The target was the DUF2922 domain-containing protein from Eubacteriales.

Target sequence: MKEKRLLMTFKNTLGNSFTITVDNPREDLQEQEIIDAMNLIKDKNIFQPKGYDIAQCVSAKVVDSTTTEYDLEV

Starting antibody Fv, numbered sequentially along VH and VL: VH: QVQLVQSGAEVKKPGASVKVSCKAFGYTFTSHRIHWVRQAPGQGLEWVGWISPKSGNTNYAQKFQGRVTMTRDTSISTAYMELSRLRSDDTAVYYCARMYTFYPGIYYFDYWGQGTMVTVSS VL: DIQMTQSPSSVSASVGDRVTIACRASQSIIFPPNWYQQRPGKAPQLLIYALDDLASGVPSRFSGSGSGTDFTLTINSLQPEDFATYYCQQYLGGRVTFGGGTKLEIK

Co-folded model of the target and the binder:
């Protein structure tokens, strides 16, 4: 089973890291779209990780994973 | 100019299936996910799921898992929602809606179909 | 899944009134919520996206705000065309949740 996720990492005002996940992102996603999404999340300031405001957009990555299950019932 | 046009009203008996269509106009059909949202008479909006017209991938609300199937035909720019083993509480208006991606994670429904009334009665 | 609870379920108000509609998430939400307006017999229409951005053609008497679990739609100086049902909506992990709706009726 293939799963693709966009992981966006932020820091709050205490320096704690937090990662926000977008499931099934668009295949043709551009770097600037990711930057704009992260800045929107920070600037709208509706989410306070561990009770503190988001201070910094740190990094992002796309994780592409494949899960293979083996039925070992014998 | 974007328009979603749905198939006409349906009357079904309990235990039957219904398949509603949603034809897209005025944009590249494969560029946006199509969501299905229903509304029972006098009730609120309830999300059913989505289909990606490009890949055919789907995501269904837990409540409908095992009873709903979403498909599409890209040659005629049409999405379909089929609901099986109908019950009287499936009586609702069923909408298709196009999901606009503003940024990754920032989504909204910018165009809706006119709705399809599905009545389930014995 | 995240639950979105709207209050009140209905409100009666007069033209010119200010109305505030609340939407509460079952847990802190990350992505800014949207609001839809549905007039009787019509499909819903986007009213506000990304917390507080007005959709094209939506008059400035509408505003959105909130953070954490608590979000608000405010309508300043109600007009006759504003009598409709309003829904909040969140999107997370490929899944959508609507609030239960708030029906705004003429007093």
């Amino acid at each position: 089973m293939k799963e693709k996720r966009l992981l966006m990492t932020f820091k709050n005002t205490l320096g704690n890291s937090f990662t926000i996940t977008v499931d099934n992102p668009r295949e043709d996603l551009q770097e600037q779209e990711i930057i704009d999404a992260m800045n929107l999340i920070k600037d709208k300031n509706i989410f306070q990780p561990k009770g503190y405001d988001i201070a910094q957009c740190v990094s992002a990555k796309v994780v592409d994973s494949t899960t293979t299950e083996y039925d070992l019932e014998v | 100019q974007v328009q979603l046009v749905q198939s006409g009203a349906e009357v079904k008996k309990p235990g039957a299936s219904v398949k509603v269509s949603c034809k897209a106009f005025g944009y590249t059909f494969t560029s946006h996910r199509i969501h299905w949202v229903r509304q029972a008479p006098g009730q609120g909006l309830e999300w059913v799921g989505w289909i990606s017209p490009k890949s055919g991938n789907t995501n269904y609300a837990q409540k409908f898992q095992g009873r709903v199937t979403m498909t599409r035909d890209t040659s005629i720019s049409t999405a379909y929602m089929e609901l099986s083993r109908l019950r009287s509480d499936d009586t609702a208006v069923y909408y298709c809606a196009r999901m606009y991606t503003f940024y990754p994670g920032i989504y909204y429904f910018d165009y809706w179909g006119q709705g399809t009334m599905v009545t389930v009665s014995s | 899944d995240i639950q979105m609870t709207q209050s009140p379920s209905s409100v009666s108000a007069s033209v010119g009134d200010r109305v505030t509609i609340a939407c509460r998430a079952s847990q802190s939400i990350i992505f800014p919520p949207n609001w839809y307006q549905q007039r009787p017999g019509k499909a819903p229409q986007l009213l506000i996206y990304a917390l507080d951005d007005l959709a094209s053609g939506v008059p400035s008497r509408f505003s959105g705000s909130g953070s954490g679990t608590d979000f608000t739609l405010t309508i300043n100086s109600l007009q006759p065309e504003d009598f409709a049902t309003y829904y909040c909506q969140q999107y997370l992990g490929g899944r959508v949740t609507f609030g239960g709706g708030t029906k705004l009726e003429i007093k």

All structures and binding outcomes here came from computation, and none was measured.

## VL Ile30Pro

In the starting design, VL Ile30 of CDR-L1 lay against target Phe18, Ile20 and Phe47. In predicted binding, the Ile30Pro mutant was improved, and it became the parent sequence. Proline kept only Ile20 and Phe47, and VL Pro32 lost touch with target Lys44. These losses did not explain the gain, which may have reflected the loop's conformation.

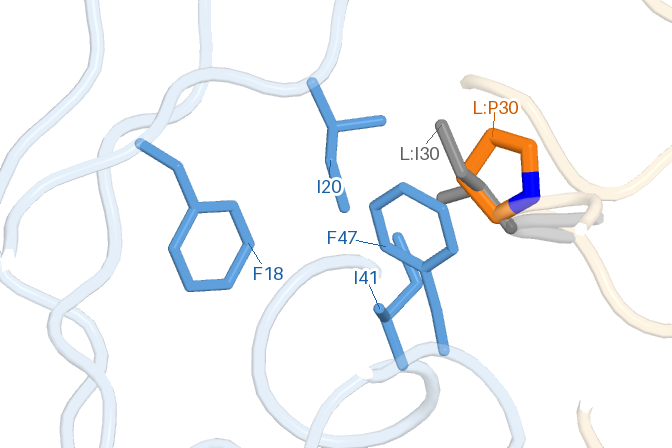
VL Ile30Pro, with the old side chain in gray, the new one in orange, and target Phe18, Ile20 and Phe47 in blue. Dashes in these pictures mark polar contacts in a single prediction; the text goes by what most predictions agree on, which may be fewer bonds.

## VL Phe31Leu

VL Phe31, also in CDR-L1, touched a hydrophobic cluster of target Met8, Ile20, Val22 and Ile41. Phe31Leu was predicted to be highly unfavorable for binding and was dropped. The mutant could not be placed reliably on the target, suggesting that leucine was no substitute for the broad aromatic ring.

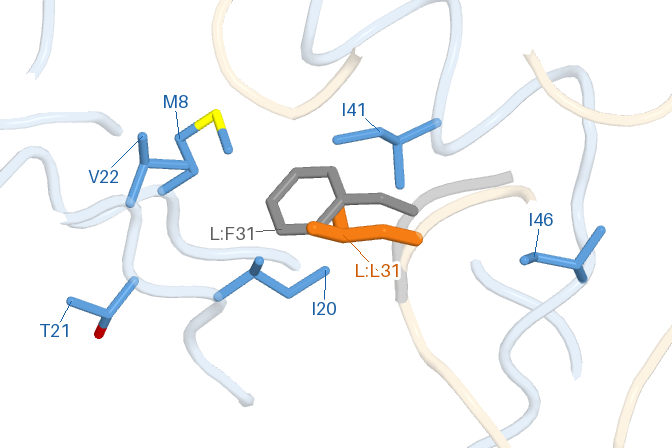
VL Phe31Leu with target Met8, Ile20, Val22 and Ile41.

## VL Gly93Ala

VL Gly93 of CDR-L3 only grazed target Asp23. With Gly93Ala present, the binder's hold was expected to loosen, so glycine stayed. Alanine made no lasting contact. VH Arg33 gained a salt bridge to target Asp23 and VH Phe102 engaged target Arg26, but VH Pro104, VH Ile106 and VL Phe31 lost target Glu33, Leu40 and Met8, respectively. The added methyl group may have shifted the loops at the expense of their packing.

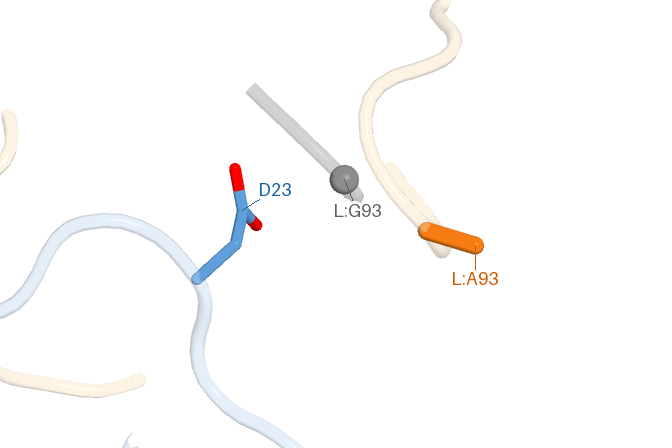
VL Gly93Ala with target Asp23.

## VH Pro104Gln

VH Pro104 of CDR-H3 nestled among target Leu6, Leu29, Glu33, Ile34 and Ala37. Pro104Gln pushed computed binding sharply downward and was discarded. No dependable bound structure emerged. A flexible, polar side chain probably suited this largely nonpolar site poorly, and the loop may also have needed proline's rigidity.

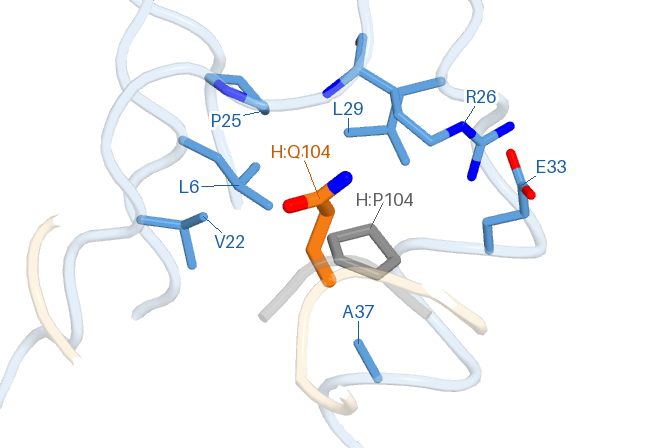
VH Pro104Gln with target Leu6, Leu29, Glu33 and Ala37.

## VH Phe102Ile

VH Phe102 of CDR-H3 rested on Leu40 in a target helix. The modelled interaction of the Phe102Ile mutant kept roughly the strength of the parent sequence, which was retained. Isoleucine had no stable contact, while VH Arg33 picked up target Asn24. The ring's contact with Leu40 therefore seemed dispensable.

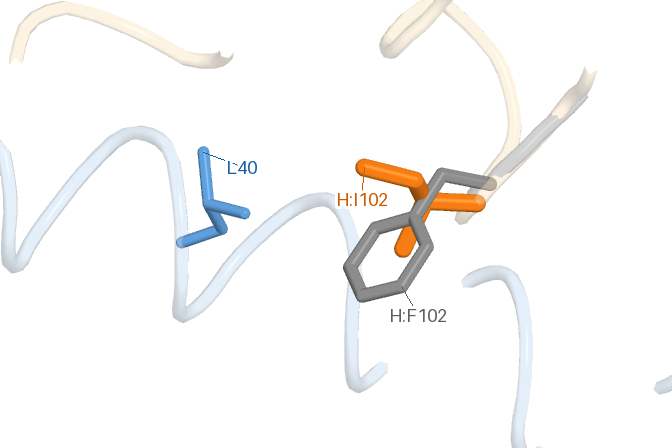
VH Phe102Ile with target Leu40.

## VL Phe31Val

This edit put valine in place of the ring that spanned target Met8, Ile20, Val22 and Ile41. Predicted binding was severely impaired, and phenylalanine stayed. The mutant had no trustworthy bound arrangement. Valine was presumably too short to reach across a cluster drawn from both strand and helix.

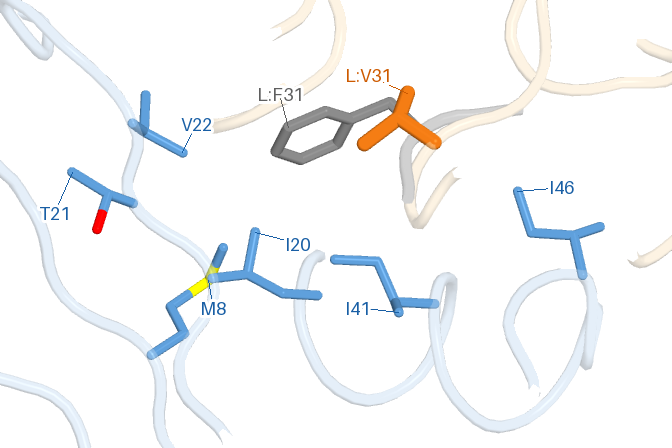
VL Phe31Val with target Met8, Ile20, Val22 and Ile41.

## VH Phe102Leu

Leucine replaced the VH Phe102 ring that leaned on target Leu40. Phe102Leu was computed to be favorable for binding and joined the parent sequence. Leucine merely brushed Leu40, so direct contact did not account for the gain. Since isoleucine had been neutral, side-chain shape within the loop may have mattered more than size.

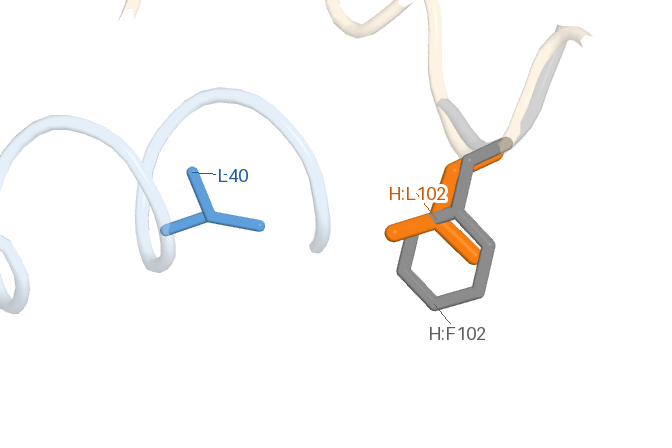
VH Phe102Leu with target Leu40.

## VH Ile106Val

VH Ile106 of CDR-H3 also lay against target Leu40. With Ile106Val in place, the hold was predicted to loosen greatly, and the edit was rejected. Valine still touched Leu40, and VH Pro104 gained target Ala37. Removing a carbon may have left a packing gap, but the contacts did not explain so large a loss.

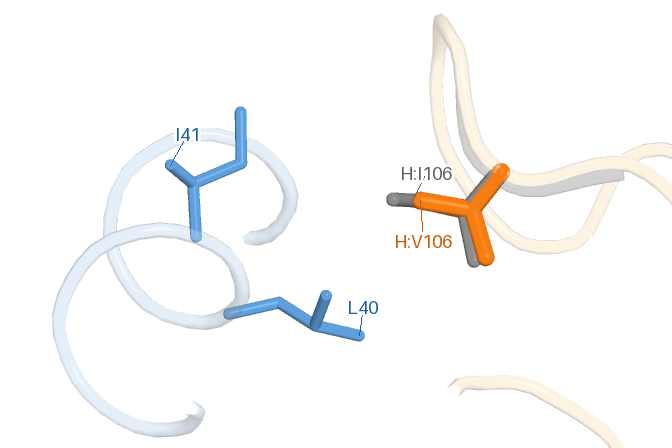
VH Ile106Val with target Leu40 and Ile41.

## VH Tyr103Trp

VH Tyr103 of CDR-H3 covered Asp36, Ala37 and Leu40 along the target helix. Tyr103Trp drove predicted binding steeply downward and was not kept. The complex could not be modelled with confidence. The larger indole may have fitted the helix face poorly, or the tyrosine hydroxyl may have been needed.

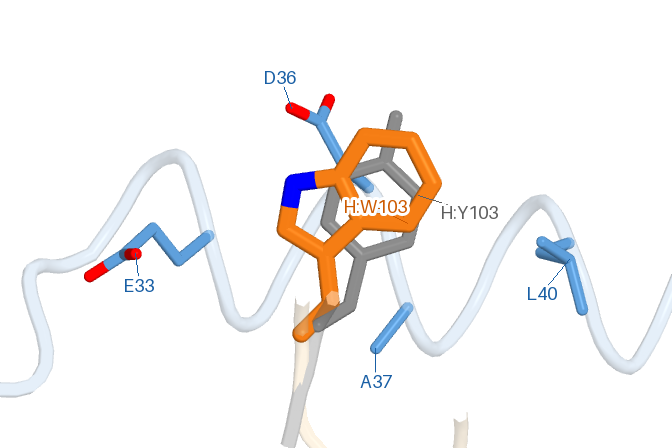
VH Tyr103Trp with target Glu33, Asp36, Ala37 and Leu40.

## VH Thr101Glu

VH Thr101 of CDR-H3 had no persistent contact with the target. The computed interaction of the Thr101Glu mutant gained strength over the parent sequence, and the edit was carried forward. Glutamate lay against Arg26 in a target loop and formed a salt bridge with it. That pairing apparently outweighed any repulsion from nearby target Glu33.

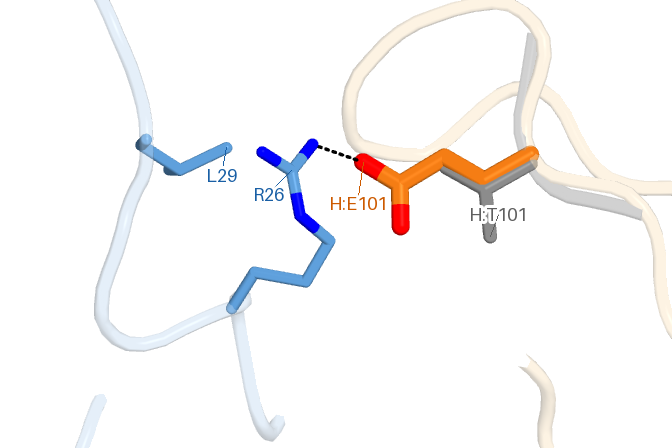
VH Thr101Glu with target Arg26 and Leu29.

## VL Phe31Thr

In the updated parent sequence, VL Phe31 still met target Met8, Ile20, Val22 and Ile41. The Phe31Thr mutant was impaired in predicted binding and was set aside. Threonine only skimmed target Ile41 and Ile46. As with leucine and valine, the likely cost was the loss of the ring's wide hydrophobic surface.

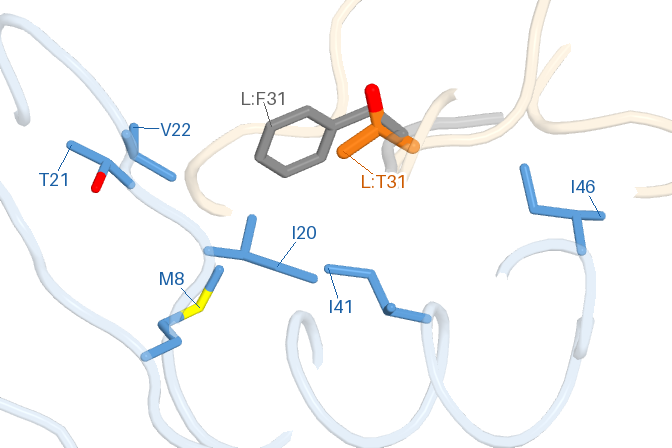
VL Phe31Thr with target Met8, Ile20, Val22, Ile41 and Ile46.

## VL Pro30Tyr

VL Pro30 sat against target Ile20 and Phe47. Pro30Tyr was predicted to be about neutral for binding, and proline remained. Tyrosine touched the same residues, so its extra bulk found no new partner. This tolerance suggested that the earlier gain owed more to removing isoleucine than to anything unique to proline.

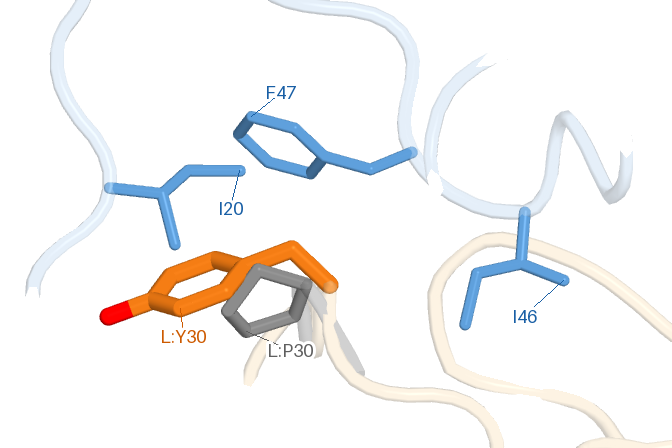
VL Pro30Tyr with target Ile20, Ile46 and Phe47.

## VL Gly94Ser

VL Gly94 of CDR-L3 made glancing contact with target Asp23. With Gly94Ser present, the binder's grip was expected to stay much the same, and the parent sequence stood. Serine was equally marginal at Asp23, while VH Pro104 gained target Ala37 and VL Pro32 lost target Ile46. This position seemed to have room for a small side chain.

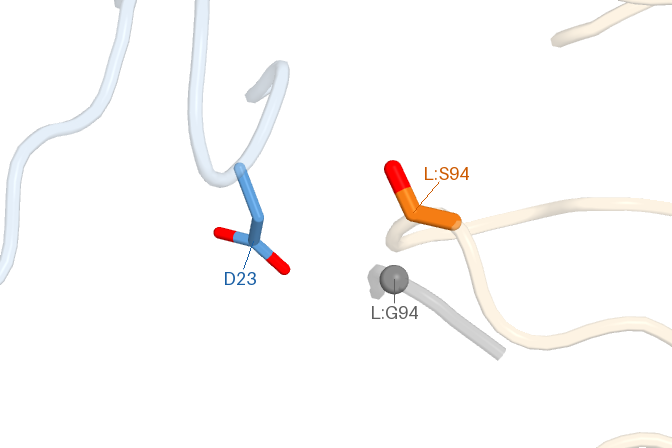
VL Gly94Ser with target Asp23.

## VL Pro32Phe

VL Pro32 of CDR-L1 contacted target Leu40 and Ile46. Pro32Phe pushed modelled binding downward and was dropped. Phenylalanine kept both partners and added target Ile41 and Lys44, but framework VL Ser67 lost target Ile46. The bulky ring, or the loss of proline's backbone constraint, may have disturbed the fit around that target loop.

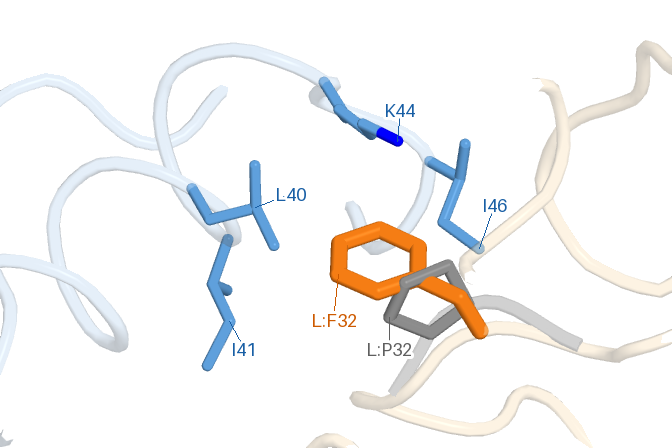
VL Pro32Phe with target Leu40, Ile41, Lys44 and Ile46.

## VH Gly105Tyr

VH Gly105 of CDR-H3 scarcely reached target Val22. The predicted interaction of the Gly105Tyr mutant lost much strength against the parent sequence, so glycine stayed. Tyrosine met target Ala37, Leu40 and Ile41, and its loop neighbors gained contacts too. However, VL Phe31 lost target Met8 and Ile41, and VH Trp50 lost target Asn24. The new ring probably competed with VL Phe31 for space.

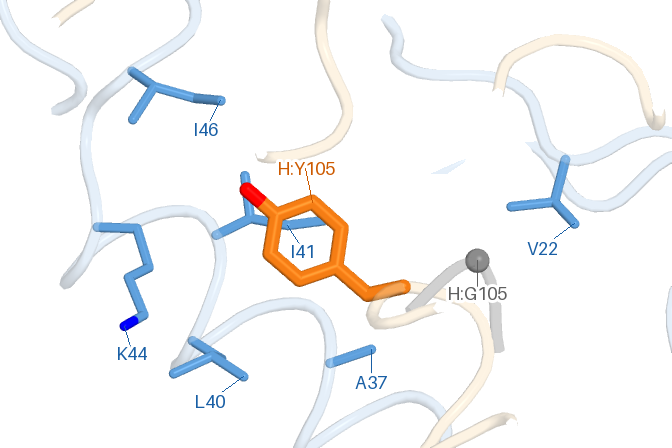
VH Gly105Tyr with target Val22, Ala37, Leu40 and Ile41.

## VL Ala50Trp

VL Ala50 of CDR-L2 hydrogen-bonded through its backbone to target Lys44. Computed binding of the Ala50Trp mutant was greatly impaired, and the edit was discarded. Tryptophan pressed against target Leu40, Ile41 and Lys44, but the hydrogen bond disappeared, as did the salt bridge from VL Asp53 to that lysine. VL Phe31 also lost target Met8, and VL Pro32 lost target Leu40. The indole seemed to displace interactions worth more than those it added.

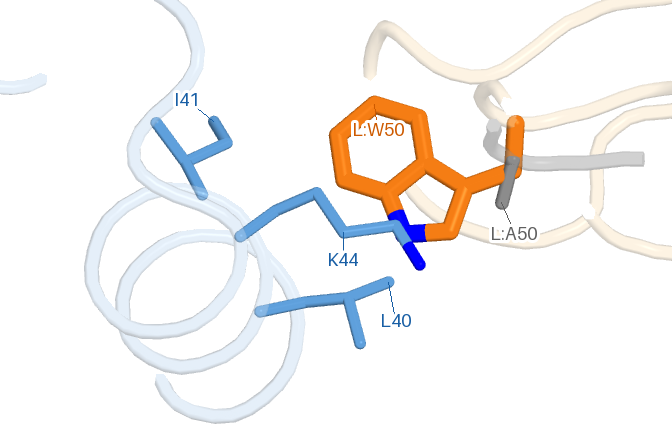
VL Ala50Trp with target Leu40, Ile41 and Lys44.

## The resulting design

The best design carried VL Ile30Pro + VH Phe102Leu + VH Thr101Glu. It ranked far above the start in predicted binding, and its interface was modelled with confidence.

Final sequence: VH: QVQLVQSGAEVKKPGASVKVSCKAFGYTFTSHRIHWVRQAPGQGLEWVGWISPKSGNTNYAQKFQGRVTMTRDTSISTAYMELSRLRSDDTAVYYCARMYELYPGIYYFDYWGQGTMVTVSS VL: DIQMTQSPSSVSASVGDRVTIACRASQSIPFPPNWYQQRPGKAPQLLIYALDDLASGVPSRFSGSGSGTDFTLTINSLQPEDFATYYCQQYLGGRVTFGGGTKLEIK

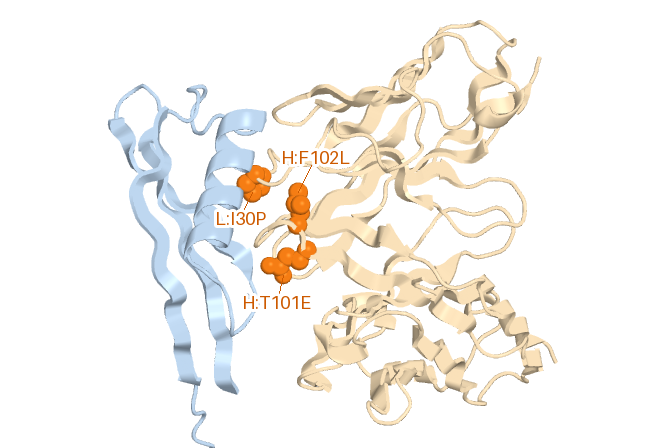
The whole final complex, with the target in pale blue, the binder in pale orange and the side chains that differ from the start as orange spheres.

## What the predictions favored

The predictions favored closely fitted packing: phenylalanine at VL 31 on the target's hydrophobic cluster, tyrosine at VH 103 along the helix, proline at VH 104 beside target Leu6 and Leu29, and isoleucine at VH 106 on target Leu40. Even conservative replacements at VL 31, VH 103 and VH 106 were very costly.

Charge pairing complemented this core. Glutamate was preferred to threonine at VH 101, opposite target Arg26. VL Asp52 and VL Asp53 paired with target Lys44, and VL Leu51 and the VL framework held target Ile46, although these binder positions were not varied. There was more latitude at VL 30 (proline or tyrosine), VL 94 (glycine or serine) and VH 102, where leucine did best of the residues tried.

The predictions disfavored added bulk at VH Gly105, VL Pro32, VL Ala50 and VL Gly93. Larger residues there brought new contacts but broke existing ones, so these positions were best left compact.